An isoleucine, flanked on its helix by a tyrosine and a leucine, sat in the middle of the site on the target, a tail fiber assembly protein from Enterobacteriaceae. The binder was a minibinder of 88 residues. Every structure and binding effect described here was computed, and none was measured.

Target sequence: MKNVIYFSASTCGFYDSRALSDYILRGTFPDDAVEMTEEEISHFYMVHTPVGKTLGSNAGRPSWTDTPPPSENELIAAAERKKKNLIDAANEYINSKQWPGKAAIGRLRSDELTQYNLWLDYLDEVESVNVDDPQNIIWPQRPEI

Starting binder sequence: SKLSLAERIAETVENAFENADPERRLAYIRFANAFAAFVKKNGEVKSAEEVIEELLEKKLISEEEYKEHEEEFREFLEELFEVLKEEQ

That isoleucine was the target's I24, which shared a helix with L20, S21, Y23 and L25. Nearby lay M1, V4, the strand residue Y6, and loop residues including G27, F29, D31 and E35. The binder met this surface with its first two helices. Each variant was built on the working design, the best so far, and compared with it.

The first variant combined A32->K and N33->F on the binder's second helix, where A32 had rested against the target's I24 and N33 against its G27. After these swaps, the binder showed a large loss in predicted affinity. No reliable bound arrangement emerged. A long, charged lysine may have fitted poorly where a methyl group had met I24, but the phenylalanine could also have contributed.

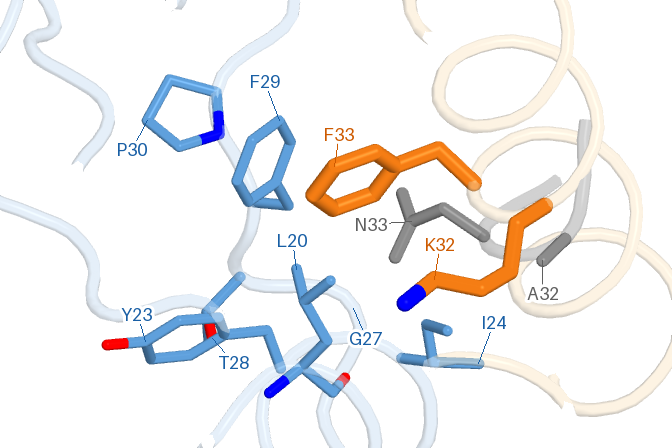
N33->F and A32->K laid onto the earlier design's pose near the target's Y23, I24, G27 and F29, with old side chains gray, new ones orange and target residues blue. Throughout, dashed lines are the polar contacts of just the one model drawn; the description keeps to bonds found in a majority of the models.

Next came E14->L on the first helix, together with A32->N. The binder's E14 had lain against the target's M1, and A32 against I24. Binding was computed for the pair, which hurt it badly. The model could not place this binder with confidence. A larger, polar group beside I24 was a plausible cause, although its effect could not be separated from that of E14->L.

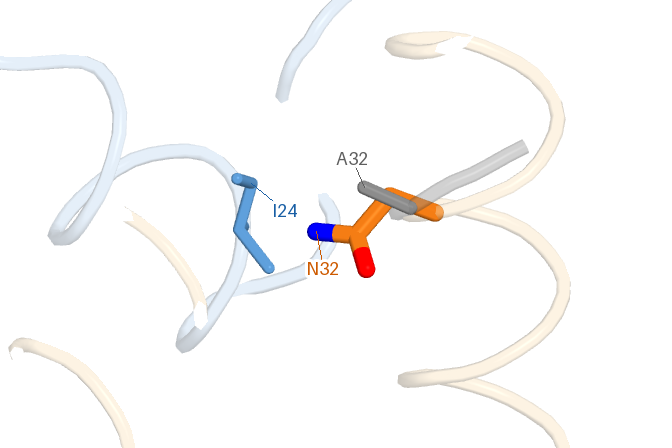
A32->N beside the target's I24.

R30->D replaced a second-helix arginine that had hydrogen-bonded to the backbone of the target's D31. According to the prediction, the swap made the binder far worse at holding the target. Its position on the target became uncertain. Aspartate could not donate that hydrogen bond, and it probably brought unwelcome negative charge toward the target's D31 and D32.

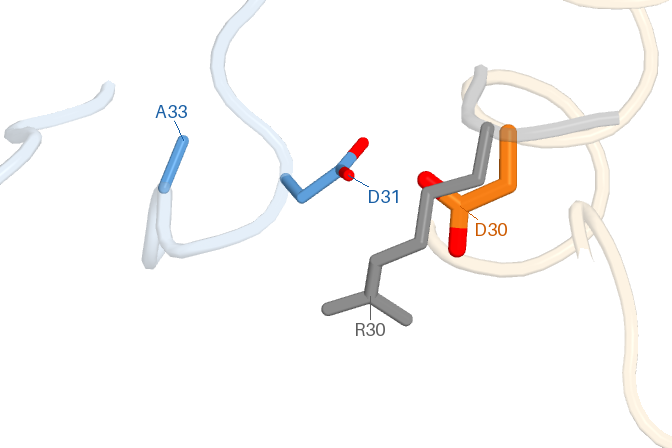
R30->D laid onto the earlier design's pose, with the target's D31 and A33.

L3->P and P22->A were tried together. The binder's L3, in a loop, had made no lasting contact with the target, while P22, on the second helix, had leaned on the target's E35. After both swaps, the binder was expected to hold on more tightly, and this variant became the working design. P3 stayed clear of the target and A22 only grazed E35, so the contacts did not explain the gain, and neither swap could be credited alone.

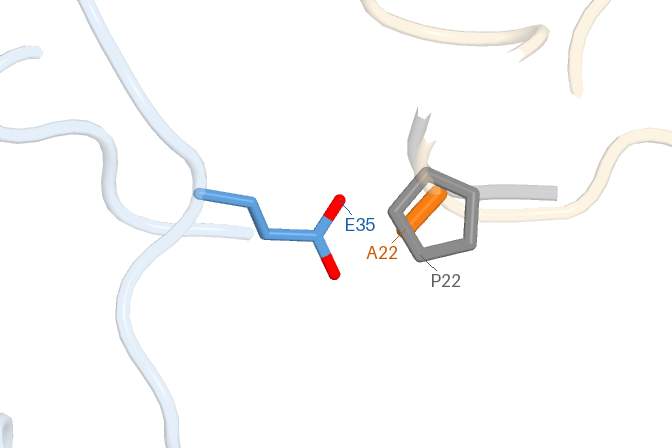
P22->A beside the target's E35.

R25->V and L26->V changed neighbors on the binder's second helix. R25 had formed a salt bridge with the target's E35, and L26 had nestled against its Y6. Introducing the two valines sharply lowered the predicted affinity. The complex could no longer be modelled with confidence. Valine has no charge to offer E35, is shorter than leucine and suits helices less well, and any of these might have mattered.

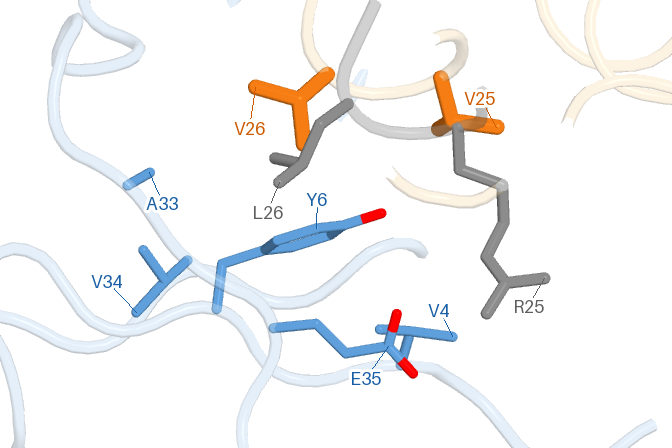
L26->V and R25->V near the target's V4, Y6 and E35.

Another variant paired A10->G, on the first helix, with R30->E. In the working design, A10 had only brushed the target's S21, and R30 had only brushed D31. Set against that design, the variant was a weaker binder in the prediction. G10 kept the faint contact with S21, while E30 had no stable partner. As with the earlier aspartate, an acid facing an acidic loop was a likely liability, though glycine may also have loosened the first helix.

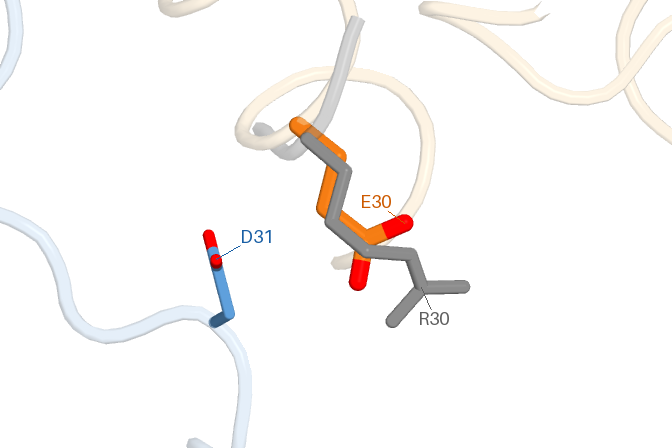
R30->E near the target's D31.

I9->L altered a first-helix residue that had lain across the target's S21, I24 and L25. After the swap, the binder showed about the same predicted affinity, and the working design kept its isoleucine. Leucine touched the same residues, which suggested that this spot accepted either shape of a medium-sized hydrophobic side chain.

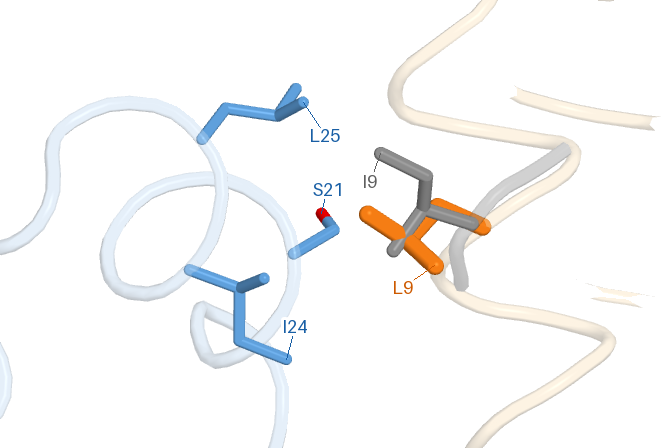
I9->L with the target's S21, I24 and L25.

R25->Y, made alone, replaced the binder's salt-bridge partner for the target's E35. Binding was modelled for this swap, which hurt it severely. No trustworthy pose was found. Tyrosine could not supply the positive charge, and its rigid ring may have been hard to accommodate as well.

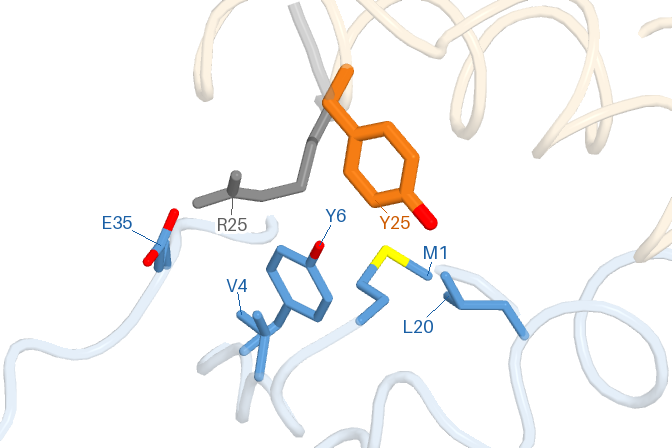
R25->Y among the target's V4, Y6, L20 and E35.

R25->A put a small side chain in place of the same arginine that had paired with E35. According to the prediction, it made the binder worse at holding the target. A25 made no steady contact. Since alanine was unlikely to crowd anything and is comfortable in a helix, the loss pointed to the value of the arginine and its salt bridge.

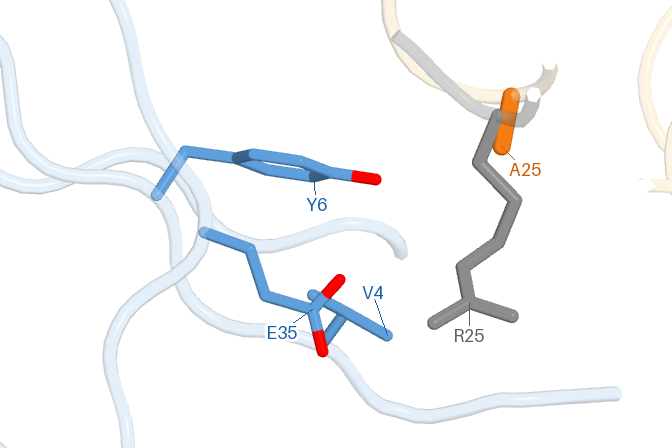
R25->A near the target's V4, Y6 and E35.

F17->Y was then combined with R25->Y. The binder's F17, on the first helix, had sat against the target's M1 and L20, and R25 had bridged to E35. With both tyrosines, the binder was predicted to hold on more loosely than the working design. Y17 touched the target's K2 and hydrogen-bonded to it, while Y25 settled against L20. The setback was smaller than with R25->Y alone, so Y17 may have compensated in part, but the new contacts apparently did not make up for those given up.

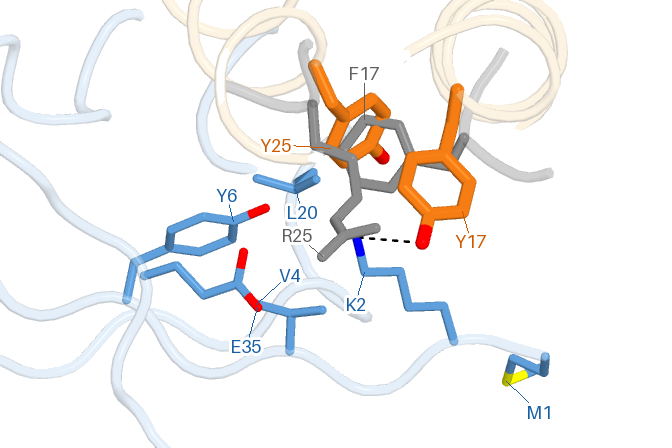
R25->Y and F17->Y with the target's M1, K2, L20 and E35.

N33->W enlarged a binder residue that, in the working design, had made only glancing contact with the target's Y23, I24 and F29. Introducing tryptophan lowered the computed affinity. The new ring rested on the target's G27. It was perhaps too broad and stiff to settle among the hydrophobic side chains nearby.

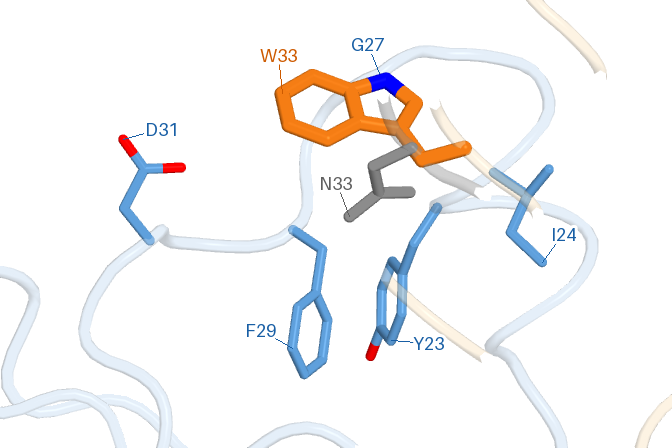
N33->W near the target's Y23, I24, G27 and F29.

A32->R changed only the binder alanine that had sat against the target's I24. Set against the working design, this variant was predicted to be a much weaker binder. It gave no dependable bound structure. Here a swap at position 32 was enough on its own, and together with the lysine and asparagine variants it suggested little room beside I24 for a larger, polar side chain.

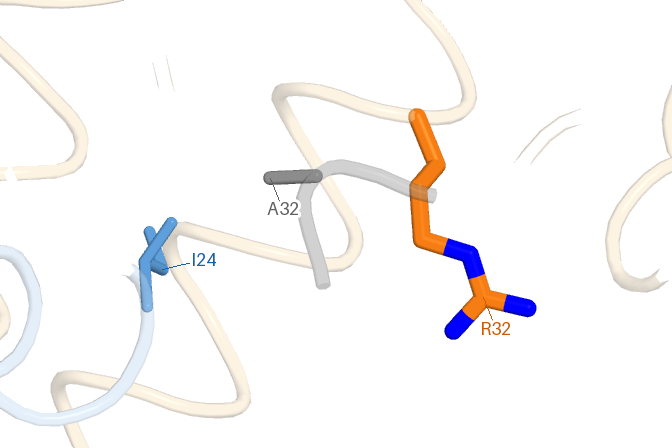
A32->R laid onto the earlier design's pose, beside the target's I24.

N33->M returned to the asparagine that had skimmed the target's Y23, I24 and F29. After this swap, the binder showed a large gain in predicted affinity, and the variant became the working design. M33 fitted against the target's I24, G27 and F29, and the binder's A22 made firmer contact with E35. Methionine is hydrophobic, unbranched and flexible, so it could probably follow a surface that asparagine was too short and polar to fill, and that the rigid aromatic rings tried here may have matched poorly.

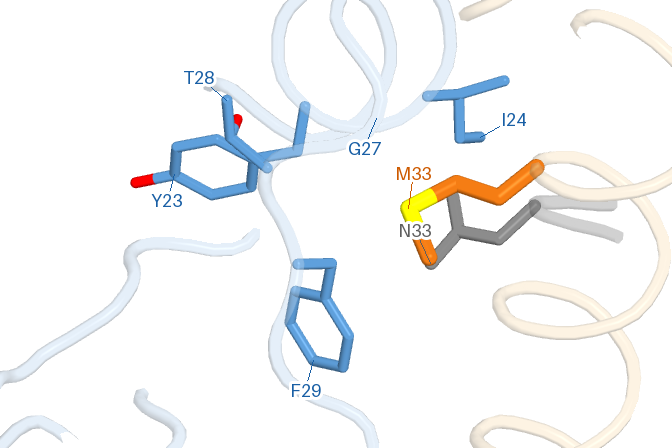
N33->M with the target's Y23, I24, G27 and F29.

A36->H lay about one turn farther along the binder's second helix, where alanine had just reached the target's I24. Binding was computed for the swap, which helped it, and H36 was carried into the working design. The histidine hydrogen-bonded to the backbone of I24 and lay against the target's I24 and L25.

Contacts on the binder's first helix shifted too. A6 gave up a backbone hydrogen bond to S21 and met I24 and L25, and E7 came against S21, while L5 left L25 and I9 left S21. The gain plausibly came from a ring that could both cover hydrophobic side chains and bond to the backbone at the end of the target's helix, though the rearrangement may have shared in it.

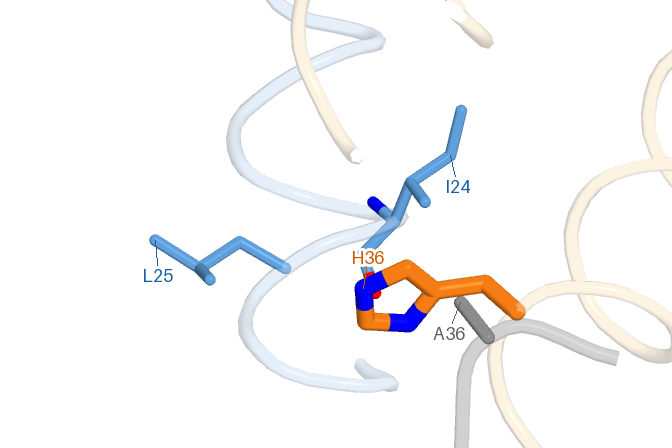
A36->H with the target's I24 and L25.

V13->Y replaced a first-helix valine that had pressed on the target's L20. According to the prediction, it made the binder much worse at holding the target. Y13 reached both L20 and I24, but the first-helix contacts that had shifted with H36 reverted to their earlier pattern. The bulky ring may have pushed the helix out of its favored seat, so touching more of the target brought no benefit.

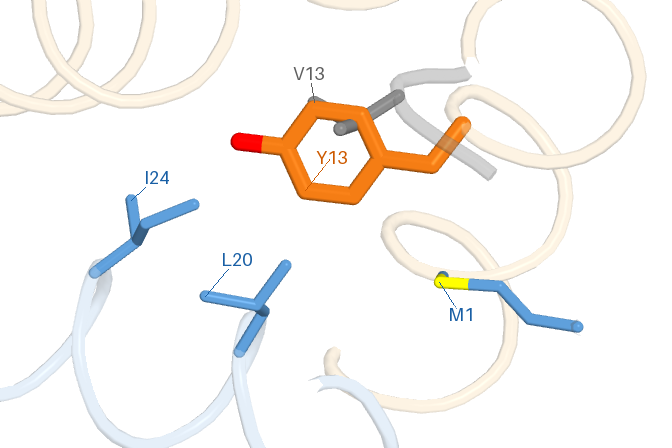
V13->Y near the target's M1, L20 and I24.

R25->S and I29->F were made together on the second helix. The binder's R25 had paired with the target's E35, and its I29 had sat among the target's Y6, L20 and F29. After these swaps, the binder was expected to hold on far more loosely. S25 found no lasting partner. The new phenylalanine touched the target's L20, Y23, I24 and F29 but no longer Y6, and the binder's F17 lost contact with V4. The missing salt bridge probably accounted for part of the loss, and the larger ring may have added to it by disturbing the packing.

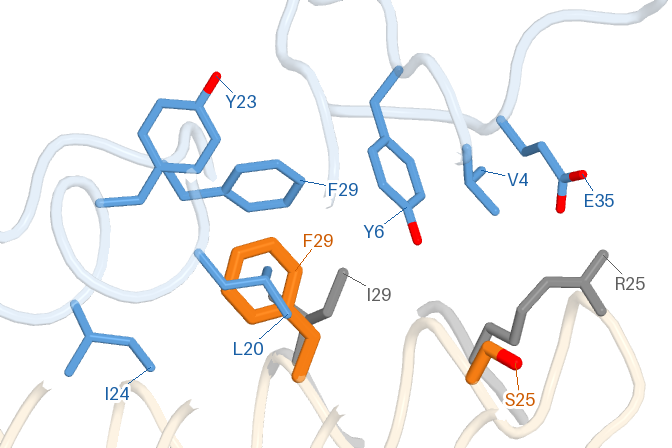
I29->F and R25->S among the target's Y6, L20, Y23, I24, F29 and E35.

The best design overall was the one reached with A36->H, which also carried L3->P, P22->A and N33->M. It was predicted to bind far better than the starting design, and its interface was modelled with confidence.

Final binder sequence: SKPSLAERIAETVENAFENADAERRLAYIRFAMAFHAFVKKNGEVKSAEEVIEELLEKKLISEEEYKEHEEEFREFLEELFEVLKEEQ

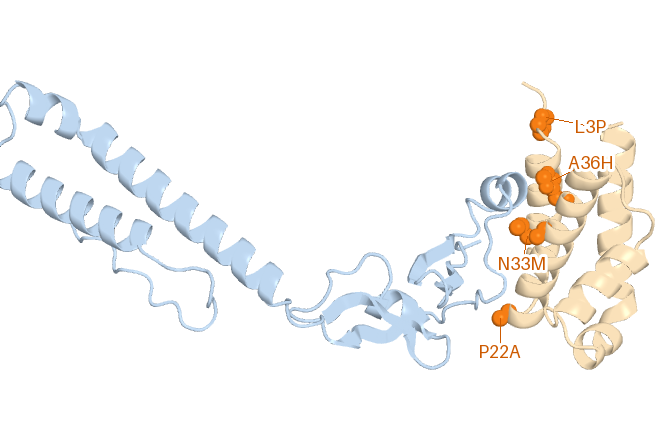
The whole final complex, with the target pale blue, the binder pale orange and the side chains that differ from the start as orange spheres.

The predictions favored a binder that covered the target's hydrophobic patch, around L20, I24, L25 and F29, with closely fitting side chains. On the second helix, that meant a small alanine at 32, a flexible methionine at 33 reaching the target's Y23, I24, G27 and F29, and a histidine at 36 bonding to the backbone of I24. The binder's L26 and I29 covered the target's Y6 and F29, though neither was changed alone. On the first helix, position 9 took isoleucine or leucine, the compact V13 suited L20, and F17 lay against M1 and V4.

At the acidic edge of the site, the predictions favored arginine at binder position 25 for the salt bridge to E35, and arginine at 30 for the backbone of D31. They argued against giving up R25, placing an acid at 30, putting larger polar or charged side chains at 32, and fitting bulky aromatic rings into 13 or 33.